Designing a nanobody against the protease Prp

The target is Prp, a ribosomal processing cysteine protease from Erysipelotrichaceae, and the binder is a nanobody. Both are numbered sequentially along the chains shown, not by an antibody scheme.

Target sequence: MVKVNVKHKENKVISLTMKGHADFAEEGQDLVCAGASSIVVGMMNALGEMAPETCDFLMKKGHVEILVKKVCDHNQILLEALIYQLKTLQETYSQYITIIEQEV

Starting nanobody: QVQLVESGGGLVQAGGSLRLSCAASGSIGSIIYQGWYRQAPGKQRELVATITALGRTYYADSVKGRFTISRDNAKNTVYLQMNSLKPEDTAVYYCRHAAFKGEEIINYWGQGTQVTVSS

Structure prediction before any mutation:
């Protein structure tokens, strides 16, 4: 199961955490893990290119974290697009990915 | 493993110039961005300049128009050209690289090089 937790403050995305592992389980789980990882890695590169130094990134096996240090228009548009892409994946593979959003 | 080595610091008169270099001693992976930070005594470390993977540059307001960041990918080296130096630019300058290496993100930091601008 891929678990995504999105935190909002004052209608701004301030963090995204993705946890899960590419366990040697069913093909559907491996597909979702690869898809979610590709979406998040691509977006971290976009954040680094279009809004450098505004987010902190952590990435290691089974754990990805994006922390917004300074809110700006570019990182908000990119993070909202990231969330939308992950929700698109969830529409097809809801048993393999869960997305929780909360206001803090 | 990979080390970032800064060089080119030193003592200079106000209005002078210095060129800092940051050489990487090995493969740093896929760059997200590379940059320079500085820390004056008793102050927090602050961003000075950043260069992105595609070569876009960003500068702190305090150095804009005076400092230029550049990169030589063949030499695995990032530069900071510092012109019109002021006593307020006195600090230890650190280079930083953020990169993907395998399935991880690694933040590389140099040990720093002292820049002292006398009035």
């Amino acid at each position: 199961m891929v678990k995504v937790n999105v935190k909002h403050k004052e209608n701004k995305v301030i963090s995204l955490t993705m946890k899960g592992h590419a366990d040697f389980a069913e093909e559907g789980q491996d597909l979702v893990c690869a898809g979610a990882s590709s979406i998040v890695v691509g977006m971290m590169n976009a954040l680094g290119e279009m809004a450098p130094e505004t987010c902190d990134f952590l990435m290691k096996k089974g754990h990805v974290e994006i922390l917004v240090k300074k809110v700006c228009d570019h990182n908000q548009i990119l993070l909202e697009a990231l969330i939308y892409q992950l929700k698109t994946l969830q529409e097809t593979y809801s048993q393999y990915i869960t997305i929780i959003e909360q206001e803090v | 493993q990979v080390q970032l080595v800064e060089s080119g610091g030193g003592l200079v008169q106000a209005g002078g110039s210095l060129r800092l270099s940051c050489a990487a001693s090995g493969s740093i992976g896929s760059i997200i961005y590379q940059g320079w930070y500085r820390q004056a005594p008793g102050k927090q470390r602050e961003l000075v300049a950043t260069i992105t993977a595609l070569g876009r540059t960003y500068y702190a307001d305090s150095v804009k128009g005076r400092f230029t960041i550049s990169r030589d990918n063949a030499k695995n080296t990032v530069y900071l050209q510092m012109n019109s130096l002021k006593p307020e630019d006195t600090a230890v300058y650190y280079c930083r690289h953020a990169a993907f290496k395998g399935e991880e993100i690694i933040n590389y930091w140099g040990q720093g090089t002292q820049v002292t601008v006398s009035s």

The site on Prp runs from a helical stretch (Val41, Met44, Asn45, Gly48, Glu49, Met50) through a loop (Pro52, Glu53) into a strand (Cys55, Phe57, Met59, Lys60). All structures and outcomes here come from computation, and none has been measured. Each candidate is built on the running best and compared with it, beginning with the starting nanobody.

There is reason to expect that L54Y/Y58W makes binding much weaker. In CDR2, Leu54 lies against the target's Glu49 and hydrogen-bonds to it through the backbone, while Tyr58 rests on the target's Pro52. Both replacements are bulkier and may crowd the interface, but the candidate has no reliable pose in which to check that.

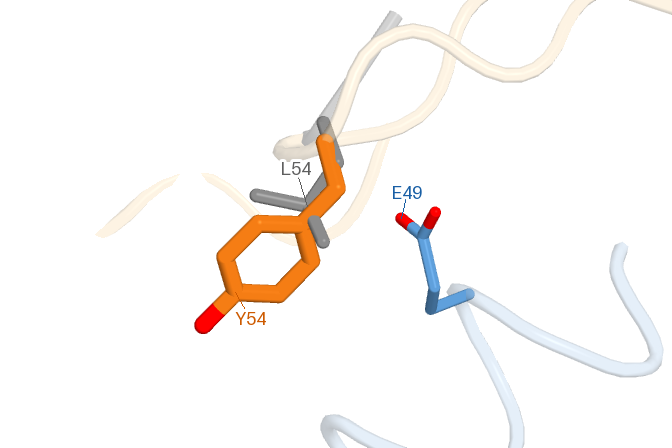
L54Y near the target's Glu49, with the old side chain gray, the new one orange and target residues blue. Dashes in these pictures mark polar contacts in a single prediction; only those that persist from model to model count as bonds in the text.

With T52N/I105S, the binder may well hold the target far less avidly. Thr52 in CDR2 hydrogen-bonds to the target's Glu49 and touches Pro52. Ile105 in CDR3 covers the target's Met44, Phe57 and Met59, and pairs backbone to backbone with Met59. Serine is probably too small and polar for that greasy patch, though asparagine could also upset the Glu49 bond. The modelled placement is uncertain.

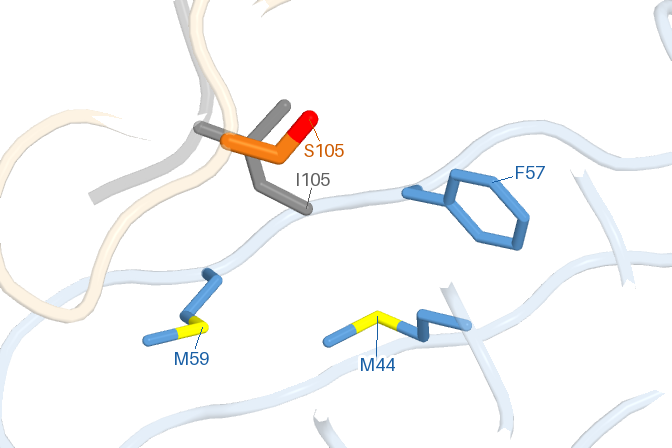
I105S laid onto the earlier pose, with the target's Met44, Phe57 and Met59.

Relative to the running best, T50K/R56V is predicted to weaken the association greatly. These CDR2 mutations put a long lysine where Thr50 fits against the target's Pro52 and Glu53, and remove Arg56's salt bridge to Glu49. No dependable complex emerges, but a positive charge evidently does not guarantee a gain beside these glutamates.

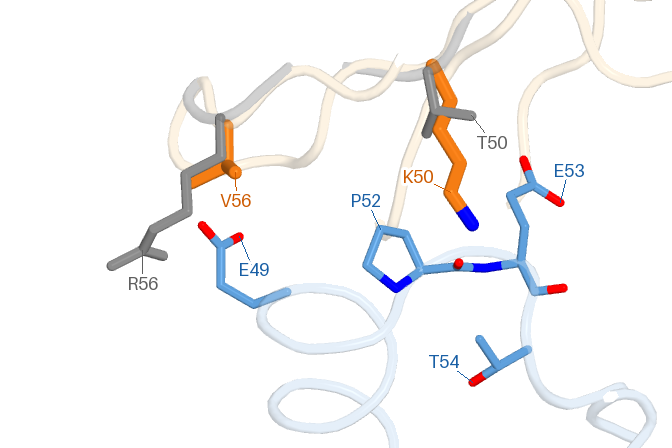
T50K/R56V laid onto the earlier pose, with the target's Glu49, Pro52, Glu53 and Thr54.

Y58L/I105V makes predicted binding stronger. Leu58 only grazes the target's Pro52. Val105 gives up Met44 but keeps Phe57, Met59 and the backbone bond, and the binder's Arg56 stops packing against Glu49. These thinner contacts do not explain the gain, though valine does preserve the nonpolar, strand-friendly character of isoleucine. Both mutations enter the running best.

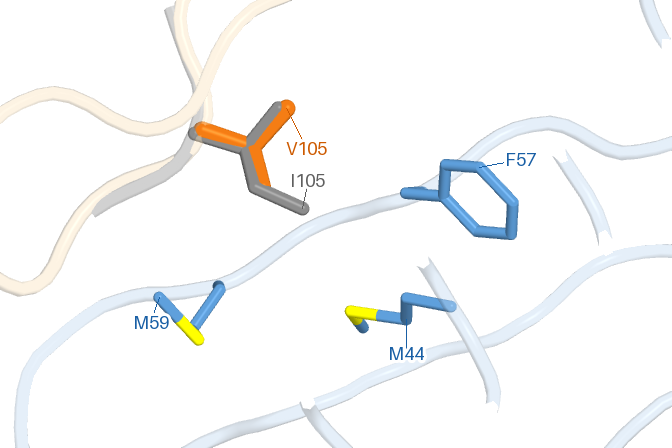
I105V with the target's Met44, Phe57 and Met59.

With L54I/F100Y, computed affinity falls sharply. Phe100 in CDR3 nestles among the target's Val41, Met44, Asn45 and Met59, a mostly nonpolar surface where a hydroxyl may be costly to bury. Isoleucine at 54 adds a branch next to the backbone that bonds to Glu49. Without a trustworthy pose, either could be responsible.

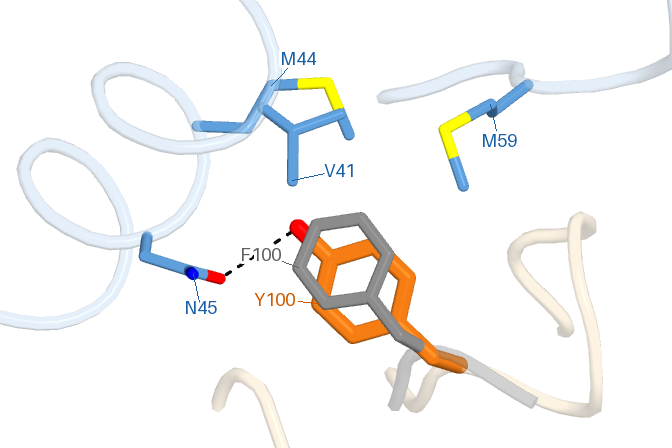
F100Y with the target's Val41, Met44, Asn45 and Met59.

For Y33S/E104K, the prediction is strongly unfavorable. Tyr33 in CDR1 spreads over the target's Gly48, Pro52 and Glu53, an area serine cannot cover. Glu104 in CDR3 only brushes Met59 and Lys60, but lysine there could be repelled by Lys60. The candidate finds no convincing position on the target.

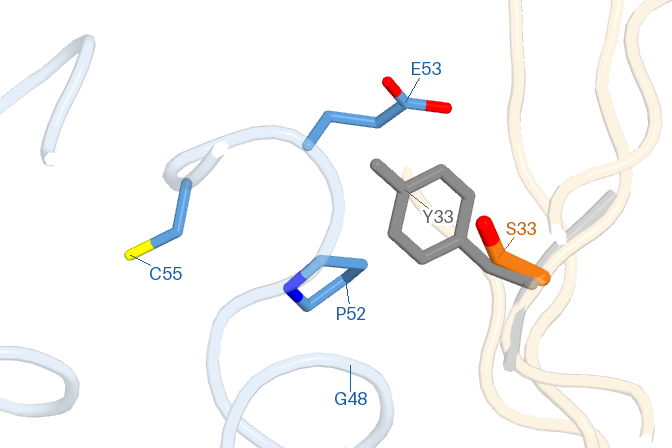
Y33S laid onto the earlier pose, with the target's Gly48, Pro52, Glu53 and Cys55.

There is reason to expect that R56E/E104R weakens binding severely. The binder's Arg56, salt-bridged to the target's Glu49, becomes an acid, and position 104 again turns positive near the target's Lys60. Two like-charge pairings would be a plausible cause, although the pose is too uncertain to confirm them.

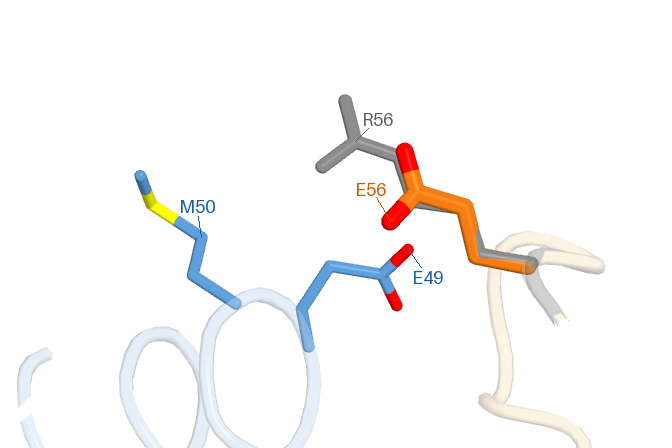
R56E laid onto the earlier pose, with the target's Glu49 and Met50.

With L58I/E103D, the binder is likely to bind about as before. Ile58 sits more fully on the target's Pro52, and Asp103 in CDR3 skims Met59 and Lys60 just as the glutamate does. The binder's Arg56 loses its salt bridge to Glu49. These conservative mutations seem to be tolerated at the periphery, and the running best stands.

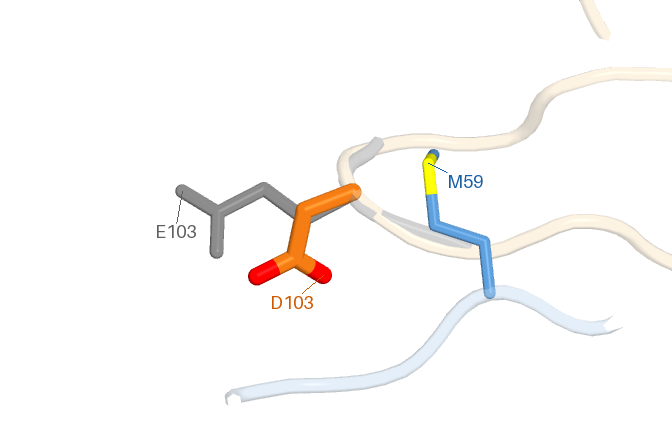
E103D with the target's Met59.

Relative to the running best, S30R/L58E strengthens the modelled association. Ser30 in CDR1 has no stable contact, whereas the longer arginine reaches the target's Asn45 and hydrogen-bonds to it. Glu58 leans on Pro52. The new bond may contribute, though the binder also loses Thr50's hydrogen bond to Glu53 and Arg56's salt bridge to Glu49. Both mutations are carried forward.

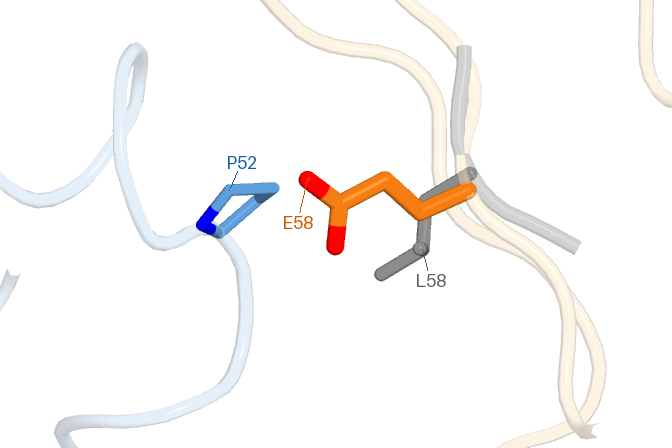
L58E with the target's Pro52.

R56K/R96K makes predicted binding weaker. Lys56 scarcely reaches the target's Glu49, against which the arginine packs. In CDR3, Lys96 keeps Arg96's salt bridges to the target's Glu53 and Asp56 but comes close to its positive Lys69, and the binder's Tyr33 slips off Gly48. Keeping the charges is not enough, perhaps because arginine's reach and broad, flat tip matter too.

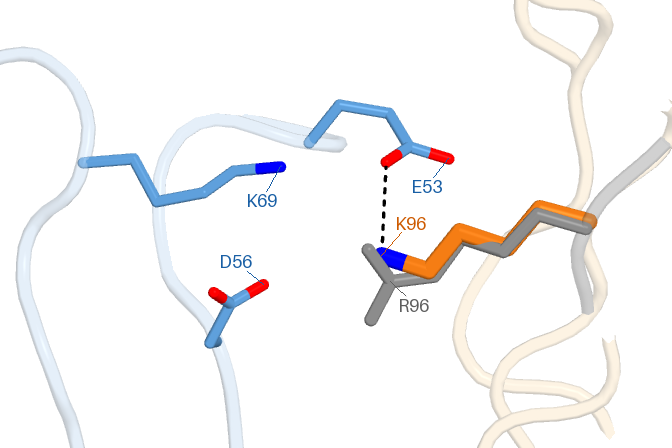
R96K with the target's Glu53, Asp56 and Lys69.

With A98L, computed affinity rises. Ala98 in CDR3 makes no lasting contact, while leucine reaches the ring of the target's Phe57. The binder gives up Arg96's salt bridge to Asp56 and the hydrogen bonds from Tyr33 and Asn107 to the backbone of Cys55 and Phe57, respectively. Since this is a lone mutation, I infer that covering Phe57 outweighs those polar contacts. Leu98 joins the running best.

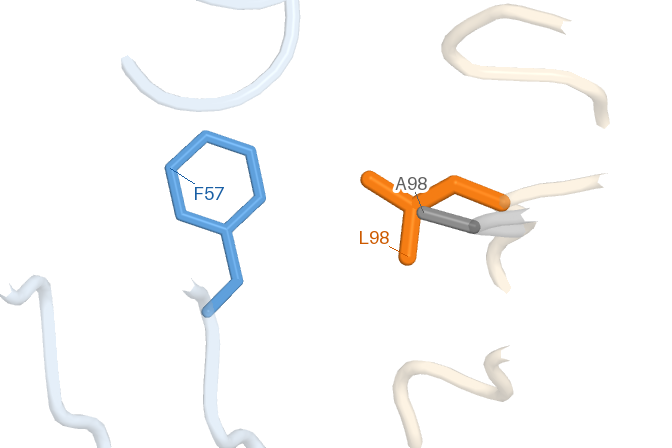
A98L with the target's Phe57.

For L54R/E58L, the computed verdict is favorable. Arg54 retains leucine's packing and backbone hydrogen bond to the target's Glu49. Position 58 returns to a leucine that hardly meets Pro52, and the binder's Thr50 loses its contact with that proline. More positive charge facing an acidic surface may help, but no new salt bridge appears, and neither mutation can take sole credit. Both are kept.

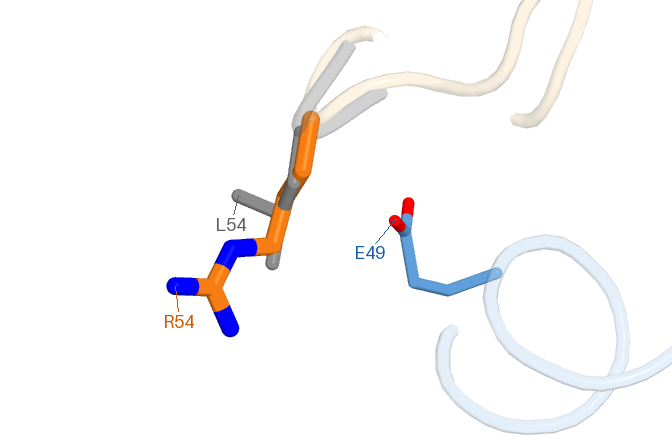
L54R with the target's Glu49.

There is reason to expect that I32T makes binding far weaker. Ile32 in CDR1 packs against the target's Phe57. Threonine instead hydrogen-bonds to Asn45 and touches Gly48, while the binder's Glu104 comes away from Lys60. This single mutation suggests again that nonpolar cover on Phe57 is worth more than an extra hydrogen bond.

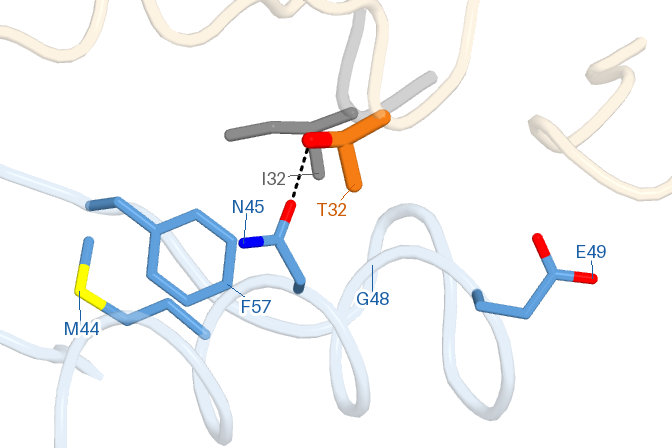
I32T with the target's Met44, Asn45, Gly48, Glu49 and Phe57.

With Y33F/F100Y, the binder is expected to bind much less avidly. Phe33 still covers the target's Gly48, Pro52 and Glu53, but lacks the tyrosine's hydrogen bond to the Glu53 backbone. Tyr100 keeps the same neighbors and adds a bond to the target's Asn45, and the binder's Arg96 regains Asp56. The contacts hardly account for so large a loss. Both candidates carrying F100Y fare badly, which casts suspicion on it without isolating it.

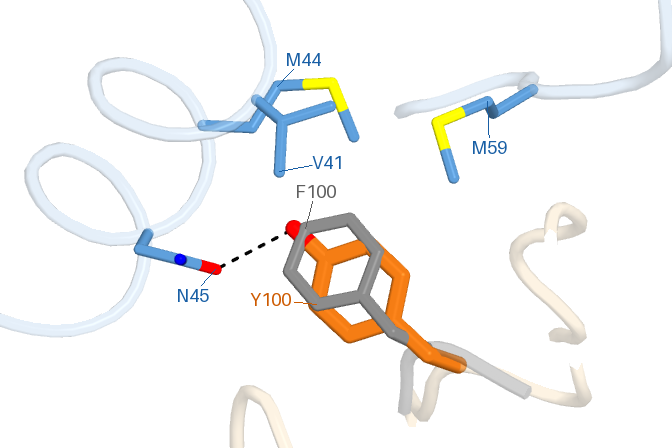
F100Y with the target's Val41, Met44, Asn45 and Met59.

Relative to the running best, L58W weakens the predicted association. Leucine's light touch on the target's Pro52 gives way to a tryptophan with no consistent contact, although the binder's Thr50 regains that proline. The large ring apparently finds nothing useful to cover, in keeping with the earlier candidate carrying Trp58.

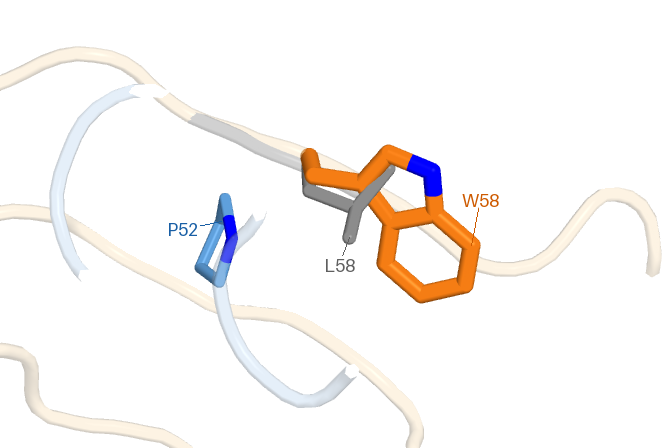
L58W with the target's Pro52.

A53T/R96E makes modelled binding much weaker. In CDR2, Thr53 loses alanine's backbone hydrogen bond to the target's Glu49, and Glu96 replaces the salt bridge to Glu53 with two neighboring negative charges. The binder's Ile32 also leaves Phe57. A new bond from Tyr33 to Glu53 and Val105's return to Phe57 do not compensate. Repulsion is a likely contributor, though both acidic anchors are disturbed at once.

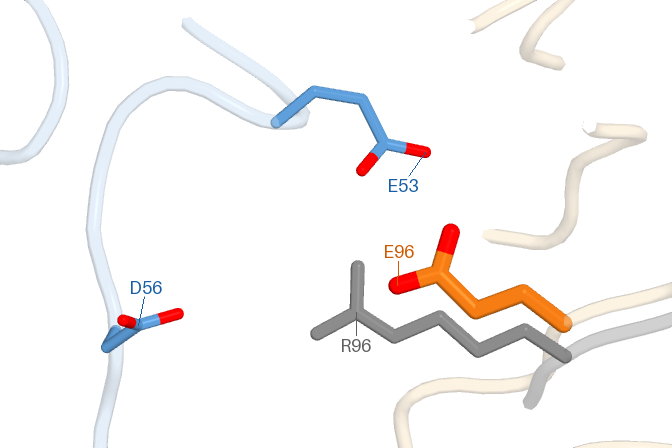
R96E with the target's Glu53 and Asp56.

The best design overall is the one reached with L54R/E58L, which differs from the start by S30R/L54R/Y58L/A98L/I105V. It is predicted to bind far better than the starting nanobody, with a confidently modelled interface.

Final nanobody: QVQLVESGGGLVQAGGSLRLSCAASGSIGRIIYQGWYRQAPGKQRELVATITARGRTLYADSVKGRFTISRDNAKNTVYLQMNSLKPEDTAVYYCRHLAFKGEEVINYWGQGTQVTVSS

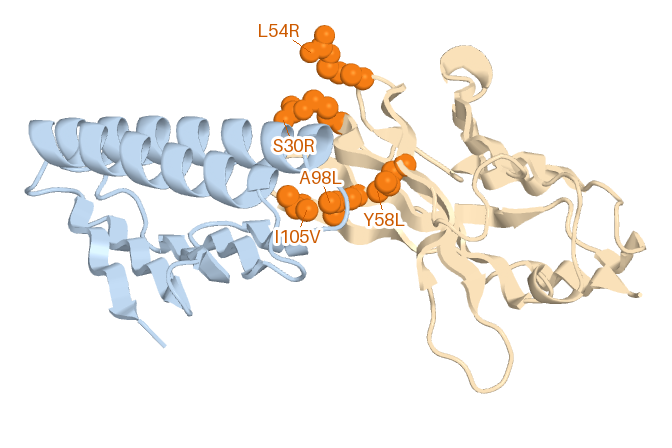
The final complex, with the target pale blue, the binder pale orange and side chains that differ from the start as orange spheres.

The predictions favor a binder that covers the target's nonpolar patch. Ile32 and Leu98 supply aliphatic side chains for Phe57, the preference best supported by single mutations. Phe100 lays a plain aromatic ring among Val41, Met44, Asn45 and Met59. Val105 provides a hydrophobic side chain and a backbone bond to Met59, with the acidic Glu104 alongside the target's Lys60.

They also favor polar partners for the target's two glutamates. Glu49 is held by the small hydroxyl side chain of Thr52 and the backbones of Ala53 and Arg54. Glu53 takes a salt bridge from Arg96, hydrogen bonds from Thr50 and the framework's Tyr37, and packing from Leu47. Tyr33 bonds to its backbone while spanning Gly48 and Pro52. The binder's position 58 is more permissive, and Arg30's bond to Asn45 does not persist in the final model.

The clearest things to avoid are threonine at binder position 32 and tryptophan at 58. On the weaker evidence of paired mutations, the predictions also disfavor acids at 56 or 96, positive charge at 104, serine at 33 or 105, and tyrosine at 100. Here an added hydrogen bond is no assurance of better predicted binding, least of all when it comes at the expense of packing on the target's Phe57.